Biochemist: A tryptophan sits in a strikingly hydrophobic helix of our target, a nuclear transport factor 2 family protein from Xanthomonas.

The target sequence is: MSPVPRHLVAAATPAAGARGSARIDAAQPLVEDRHAASGGPRWQRSMRGMRVLCAISLWLSAFAAIAGESPVRTVQTFYAWAIAPKHADGDVAQVRHLLGRELFAALEAQRAYEAACAKLVPADVKPHMLDQSPFFLWPDQPTALVSTTAQVTGDTAQVRARLAIDDQQWTDTLVLGRQDDRWVILDIAWQEGTLTQRLAAFAAQRCAP

The starting minibinder, 66 residues long, is: SYDDMSDEELIEALFQEVLQDYFKDLAGIPIDFEETITLPKLPNGKTVTVTVKKKGGKFDVEIAVQ

Modelled complex:
Amino acid sequence: MSPVPRHLVAAATPAAGARGSARIDAAQPLVEDRHAASGGPRWQRSMRGMRVLCAISLWLSAFAAIAGESPVRTVQTFYAWAIAPKHADGDVAQVRHLLGRELFAALEAQRAYEAACAKLVPADVKPHMLDQSPFFLWPDQPTALVSTTAQVTGDTAQVRARLAIDDQQWTDTLVLGRQDDRWVILDIAWQEGTLTQRLAAFAAQRCAP
Amino acid sequence: SYDDMSDEELIEALFQEVLQDYFKDLAGIPIDFEETITLPKLPNGKTVTVTVKKKGGKFDVEIAVQ
Repeated sequence: MSPVPRHLVAAATPAAGARGSARIDAAQPLVEDRHAASGGPRWQRSMRGMRVLCAISLWLSAFAAIAGESPVRTVQTFYAWAIAPKHADGDVAQVRHLLGRELFAALEAQRAYEAACAKLVPADVKPHMLDQSPFFLWPDQPTALVSTTAQVTGDTAQVRARLAIDDQQWTDTLVLGRQDDRWVILDIAWQEGTLTQRLAAFAAQRCAP
Repeated sequence: SYDDMSDEELIEALFQEVLQDYFKDLAGIPIDFEETITLPKLPNGKTVTVTVKKKGGKFDVEIAVQ
């Protein structure tokens, strides 16, 4: 009963259910062509248009501050690096600007921990280490990012990333926040557990002395 | 304020004056995406949700006012 959008079930829709929607199907290259001679604001000629201009200016400031750069761009840039050949997985400094301060620090701490553990075990003992990219649940990491879907509210966002290897696809969920006026990754949730949980578990373990 | 405008007029005005620059920033994203933004509630109590979608080379924008 409730699955049908309230605006389509007018008999049960609250009075505030009225909706105004416009779909704009525009190709990317049309941005400059939108400045044709008739591209000016149509409502500027009325007194109502003047009051709308004032309200829109206030809203423009709030919208620009909230929407800035897209969290989708952060996630797509991150996966372009994380999926690339191995050198990118080995140096998180290359994506420091895409990661939250705490997450970046935890990743560096994990790598320092592994380096220290490697020095503390006999040559015939494998040290405690993560033998895969930390960013993926399984060692068989994806080879492609298929799509991203974001929900943005204020200074937080969740981005669902559809990842693929061969004919298999799955979804990982990234938690983002704004730091220093940029969207940065705070955590990655997999089908089981999260990146920050994985890193905390590493921090709690001892090397095999 | 917005009280005298139809929802279509409000949406057109918001697109022309506010959202074009926002959409420019998104137009260059290469991989298919959907982004839904819930804007702060307007002084007249209305809520605006902006959904931007790129799929198969098509770029769709939907603005809903409630």

How do they meet?

Structural biologist: Every structure and outcome here is predicted, and none rests on measurement. Binder leucines lie against that tryptophan, target Trp59, while the binder's first strand pairs with the target strand from Thr148 to Val152.

Biochemist: Binder Gly28 and Phe59 only graze target Arg73 and Ile24, respectively. So if I introduce glycine 28 to glutamine and phenylalanine 59 to valine, does binding go down?

Structural biologist: No, predicted binding holds steady, and the starting design stays. The pose shifts, binder Gln28 finds no lasting partner, and Val59 just brushes target Ala10 and Ala11. Neither position seems to contribute much here.

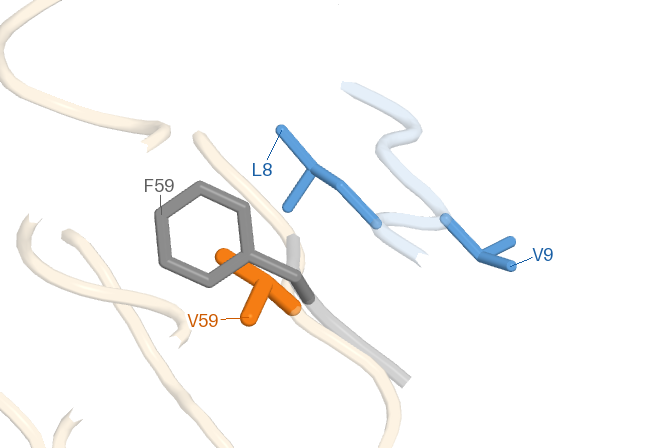
Binder phenylalanine 59 to valine is shown near target Leu8 and Val9, with the old side chain gray, the new one orange and target residues blue. Each close-up shows one of several predicted models, with close polar atoms joined by dashes; the description keeps to bonds found in a majority of the models.

Biochemist: Binder Glu9 skims target Arg48, and binder Pro30 skims target Gln76. With glutamate 9 to arginine and proline 30 to phenylalanine, would binding suffer?

Structural biologist: No, it is expected to stay level, so neither is kept. Binder Phe30 makes a backbone hydrogen bond to target Gln76, but binder Ile31 stops packing there, so gains and losses may cancel.

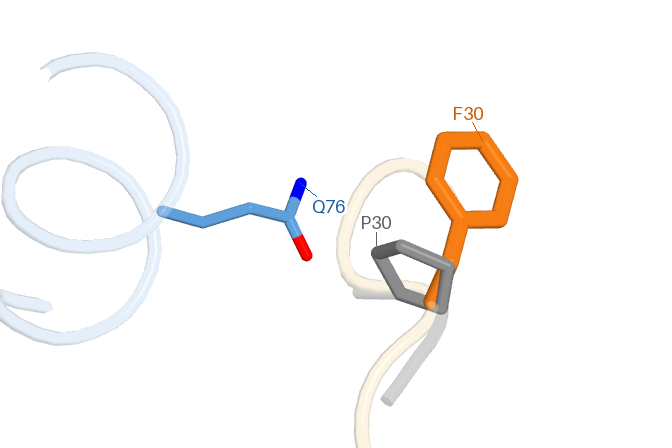
Binder proline 30 to phenylalanine is shown with target Gln76.

Biochemist: Binder Gln16 has no stable contact, while Thr36 pairs its backbone with target Ala150 and Val152. Compared with the best design so far, does the mutant with glutamine 16 to asparagine and threonine 36 to isoleucine bind better?

Structural biologist: Yes, predicted binding improves, and both carry forward. Binder Asn16 still has no partner, and Ile36 keeps the same backbone bonds. Isoleucine suits strands and may steady the pairing, but the contacts give no clear explanation or single out either substitution.

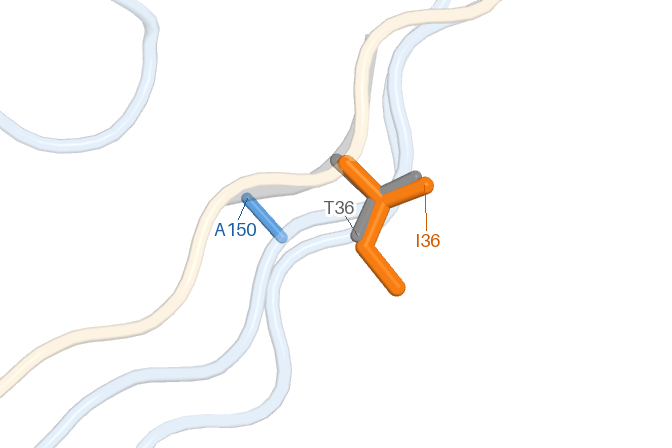
Binder threonine 36 to isoleucine is shown with target Ala150.

Biochemist: Binder Asp25 has a backbone hydrogen bond to target Arg73, and binder Ile29 rests against target Val72, Arg73 and Gln76. Do aspartate 25 to asparagine and isoleucine 29 to glutamate compromise recognition?

Structural biologist: Yes, modelled recognition is compromised, so both are dropped. Binder Asn25 keeps its bond and adds one to the backbone of target Ala67. Binder Glu29 forms a salt bridge with target Arg73 but leaves Val72 and Gln76. The charge pair probably cannot replace that broader packing.

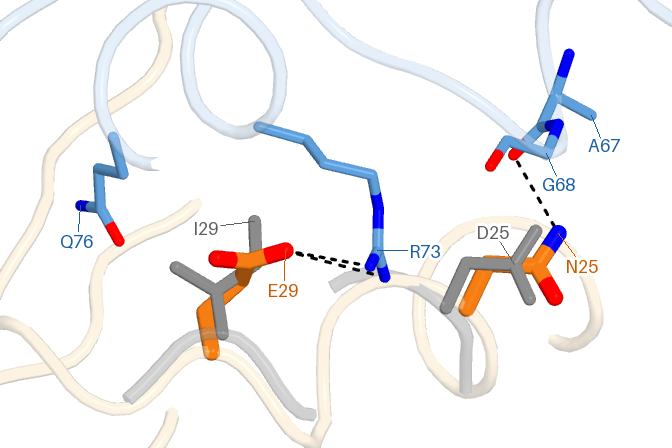
Binder isoleucine 29 to glutamate and aspartate 25 to asparagine are shown with target Ala67, Gly68, Arg73 and Gln76.

Biochemist: Binder Leu10 and Leu14 both touch target Trp59, and the latter also reaches target Phe63. Do leucine 10 to tryptophan and leucine 14 to phenylalanine confer improved recognition?

Structural biologist: No, predicted recognition worsens, and the leucines stay. Both rings settle on target Ile56 instead, with binder Trp10 also touching target Val52. Their combined bulk may seat the binder helix less comfortably.

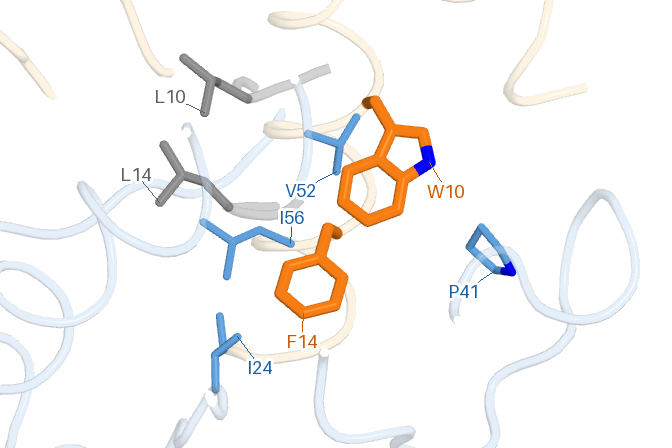
Binder leucine 14 to phenylalanine and leucine 10 to tryptophan are shown with target Val52 and Ile56.

Biochemist: Binder Phe33 leans on target Val72, and binder Ile36 pairs with the target strand. If I introduce phenylalanine 33 to tyrosine and isoleucine 36 to proline, does binding go down?

Structural biologist: Yes, predicted binding drops sharply, and the mutant is discarded. No reliable pose emerges, so there are no contacts to read. Proline lacks the backbone amide hydrogen that strand pairing uses, making it the likelier cause, though the tyrosine may contribute.

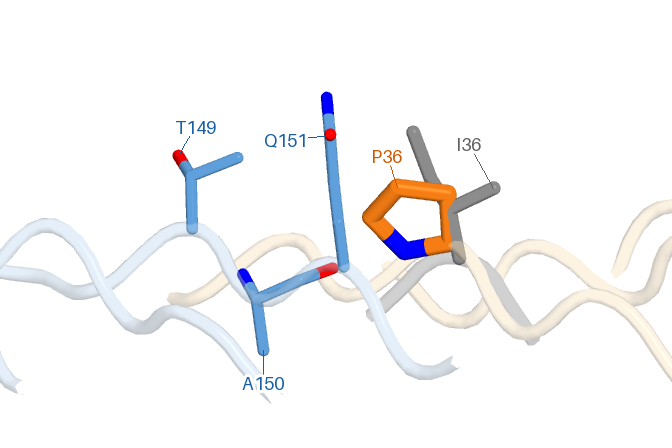
Binder isoleucine 36 to proline is overlaid on the earlier pose beside target Thr149, Ala150 and Gln151.

Biochemist: Binder Tyr22 touches target Ala67, Gly68 and Ser70. Binder Glu35 hydrogen-bonds to target Ser70 and lies against Val72, Ala150 and Val152. With tyrosine 22 to histidine and glutamate 35 to arginine, would binding suffer?

Structural biologist: Yes, it is predicted to suffer badly, so neither is kept. The binder docks differently, with its His22 at target Ala55, Leu58 and Trp59, and its Arg35 forming a salt bridge with target Glu69. The original pair probably helps locate the binder around target Ser70.

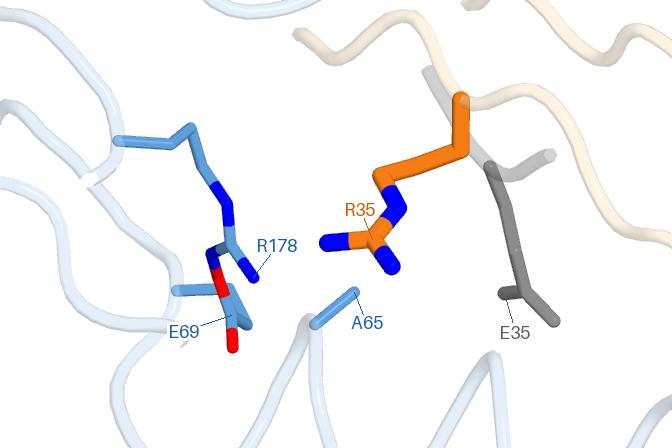
Binder glutamate 35 to arginine is shown with target Ala65, Glu69 and Arg178.

Biochemist: Binder Glu35 therefore retains those contacts, while Val48 only brushes target Phe63. Against the best design so far, do glutamate 35 to isoleucine and valine 48 to leucine improve binding?

Structural biologist: No, computed binding declines, and both are dropped. Binder Leu48 now rests on target Phe63, and binder Ile35 keeps the hydrophobic contacts and adds target Pro71. But its side chain cannot hydrogen-bond to target Ser70, which may outweigh the extra packing.

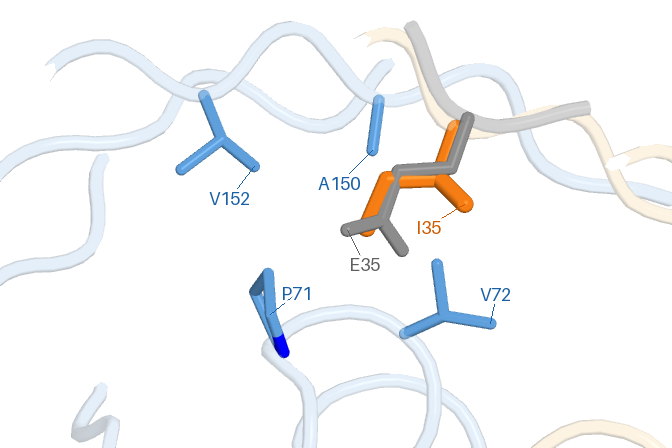
Binder glutamate 35 to isoleucine is shown with target Pro71, Val72, Ala150 and Val152.

Biochemist: Between them, binder Leu14, Leu39 and Leu42 cover target Trp59, Phe63 and Ile66, with binder Val48 at the fringe. Do leucine 14 to threonine, leucine 39 to isoleucine, leucine 42 to tyrosine and valine 48 to aspartate compromise recognition?

Structural biologist: No, predicted recognition is essentially unaffected, and none is adopted. Binder Thr14 moves to target Ile56 and binder Tyr42 disengages, but binder Ile39, Asp48 and Phe15 take over at target Trp59. That repacking, plus a salt bridge from binder Asp7 to target Arg48, may offset the losses, including the hydrogen bond to target Ser70.

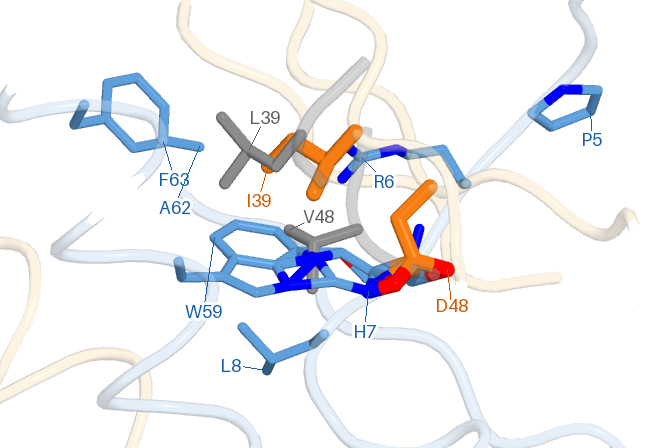
Binder leucine 39 to isoleucine and valine 48 to aspartate are shown with target Trp59, Ala62 and Phe63.

Biochemist: Binder Tyr2 touches target Ala55 and Leu58, while binder Gly28, Pro30 and Glu35 sit by target Arg73, Gln76 and Ser70, respectively. Do tyrosine 2 to valine, glycine 28 to glutamine, proline 30 to tyrosine and glutamate 35 to tryptophan confer improved recognition?

Structural biologist: No, modelled recognition worsens greatly, and all are dropped. Binder Val2, Gln28 and Tyr30 make little or no contact, and Trp35 covers target Ser70 without hydrogen-bonding to it. Similar substitutions at binder positions 28 and 30 are tolerated in earlier mutants, so suspicion falls on 2 and 35.

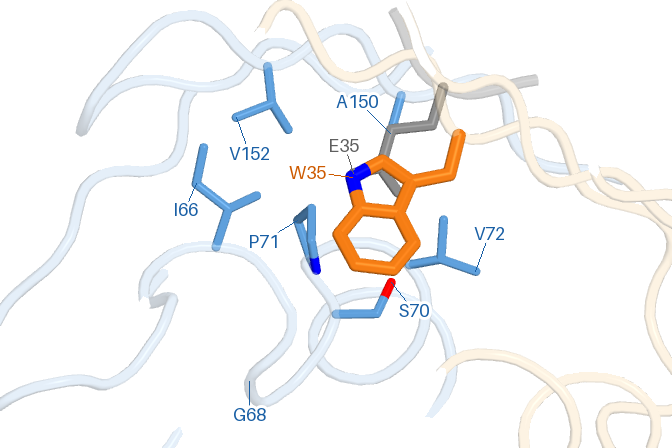
Binder glutamate 35 to tryptophan is shown with target Ser70, Pro71, Val72 and Val152.

Biochemist: Binder Phe15 and Ala64 have no lasting contacts in the best design so far. If I introduce phenylalanine 15 to tyrosine and alanine 64 to aspartate, does binding go down?

Structural biologist: No, predicted binding goes up, and both carry forward. Binder Tyr15 only grazes target Ile24, and binder Asp64 has no partner, so direct contacts don't explain it. The shifted pose may help, bringing binder Glu17 onto target Leu53 and binder Val18 onto target Ile56.

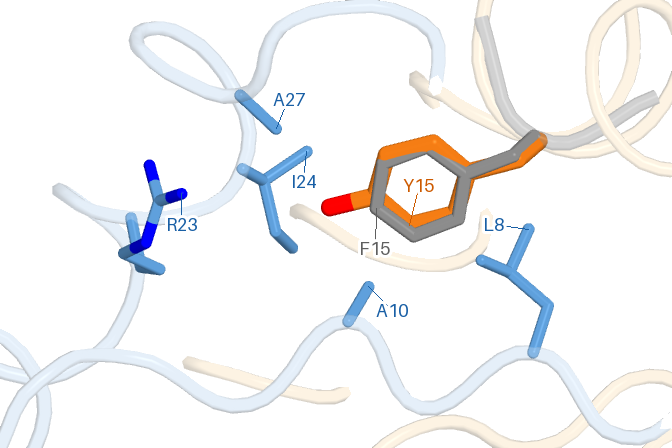
Binder phenylalanine 15 to tyrosine is shown with target Arg23, Ile24 and Ala27.

Biochemist: Binder Ile31 touches target Leu145 and Gln76, with a backbone hydrogen bond to the latter, while binder Asp60 currently has no stable partner. With isoleucine 31 to phenylalanine and aspartate 60 to serine, would binding suffer?

Structural biologist: Yes, it is expected to suffer, so neither stays. Binder Ser60 meets target Asp25, while binder Phe31 still touches target Gln76 but loses the hydrogen bond and target Leu145. A flat ring may fit there less well than a branched chain.

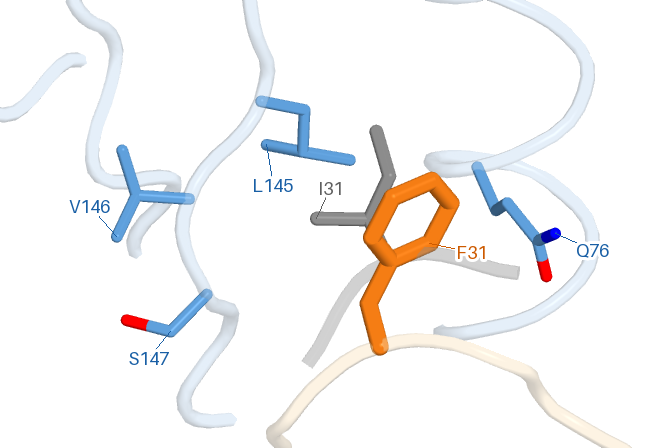
Binder isoleucine 31 to phenylalanine is shown with target Gln76, Leu145, Val146 and Ser147.

Biochemist: Binder Leu10 now just skims target Ile56, and binder Glu12 has no regular contact. Compared with the best design so far, do leucine 10 to phenylalanine and glutamate 12 to tyrosine improve binding?

Structural biologist: No, predicted binding is on a par, and neither is kept. Neither ring engages the target consistently, which probably explains why the extra surface gains nothing.

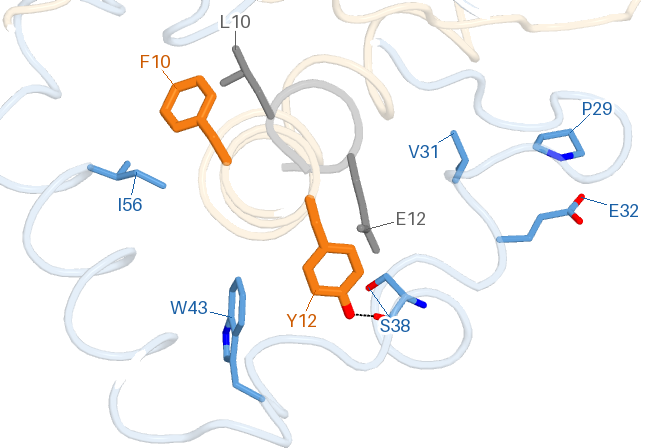
Binder glutamate 12 to tyrosine and leucine 10 to phenylalanine are shown with target Val31, Trp43 and Ile56.

Biochemist: Binder Asp7, Asn16 and Phe23 lack stable contacts, and Phe59 rests on target Ile24. Do aspartate 7 to asparagine, asparagine 16 to glutamate, phenylalanine 23 to leucine and phenylalanine 59 to leucine compromise recognition?

Structural biologist: No, modelled recognition improves, and all four carry forward. Binder Leu59 pairs its backbone with target Ala26 and nestles against that residue and target Leu30. Binder Asn7 hydrogen-bonds to the backbone of target Ala18, while binder Glu16 and Leu23 make only glancing contacts. The smaller leucines may let the binder's third strand approach the target, though no substitution can be credited alone.

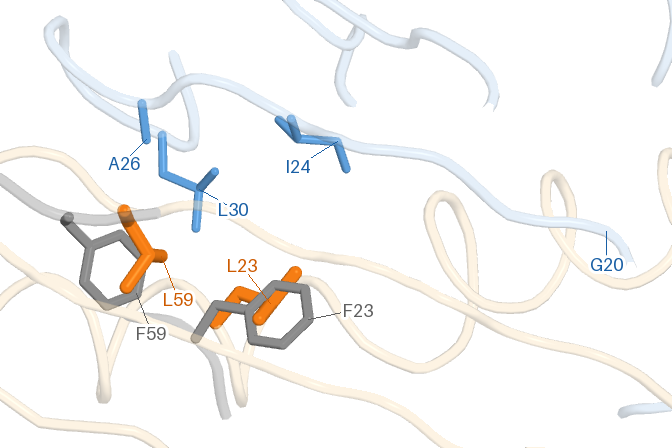
Binder phenylalanine 59 to leucine and phenylalanine 23 to leucine are shown with target Ile24, Ala26 and Leu30.

Biochemist: Binder Ile37 touches target Ile66 and Val152, and binder Asp60 now forms a salt bridge with target Arg23, close to target Asp25. Do isoleucine 37 to leucine and aspartate 60 to tyrosine confer improved recognition?

Structural biologist: No, predicted recognition worsens greatly, and both are dropped. Binder Leu37 keeps target Val152 but loses Ile66, and binder Tyr60 merely brushes target Ile24 and Ala26. Losing packing on one strand and a salt bridge on another may loosen both pairings.

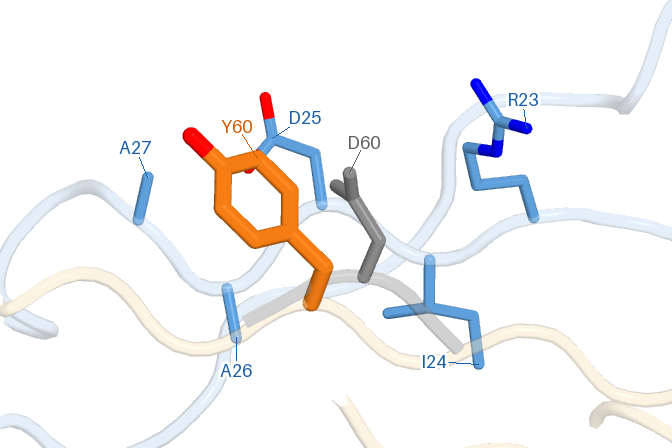
Binder aspartate 60 to tyrosine is shown with target Arg23, Ile24, Asp25 and Ala26.

Biochemist: Which design is best overall?

Structural biologist: The one with binder Asn7, Tyr15, Glu16, Leu23, Ile36, Leu59 and Asp64. It is predicted to bind far better than the start, with a confidently modelled interface.

Its sequence is: SYDDMSNEELIEALYEEVLQDYLKDLAGIPIDFEEIITLPKLPNGKTVTVTVKKKGGKLDVEIDVQ

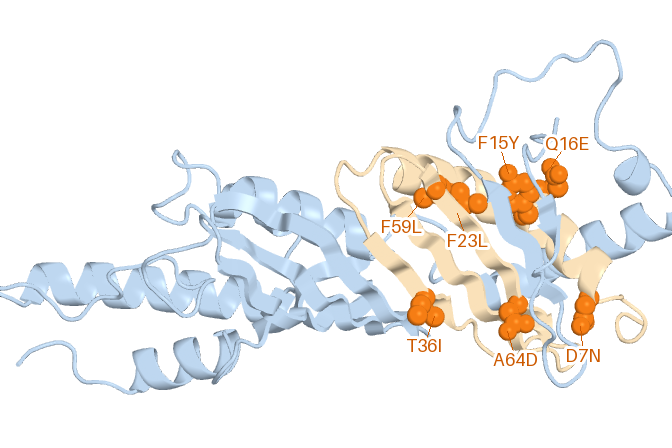
The final complex is shown with the target pale blue, the binder pale orange and side chains that differ from the start as orange spheres.

Biochemist: So what does this target want from a binder?

Structural biologist: The predictions favor backbone pairing along two edges: binder residues 32 to 38 with target Thr148 to Val152, and binder residues 59 to 65 with target Gly20 to Ala26. Hydrophobic side chains, including binder Leu14, Val18, Leu39 and Leu42, cover target Trp59, Phe63 and Ile66, a patch that tolerates some repacking.

On the binder, they also favor isoleucine at 29, 31, 36 and 37, leucine at 59, Tyr22 and Glu35 to hydrogen-bond with target Ser70, and an aspartate at 60 to meet target Arg23. They disfavor proline within the paired strand, two large rings together at binder positions 10 and 14, a charge in place of binder Ile29, and replacing binder Glu35. Because the substitutions come in groups, each single-position preference remains an inference.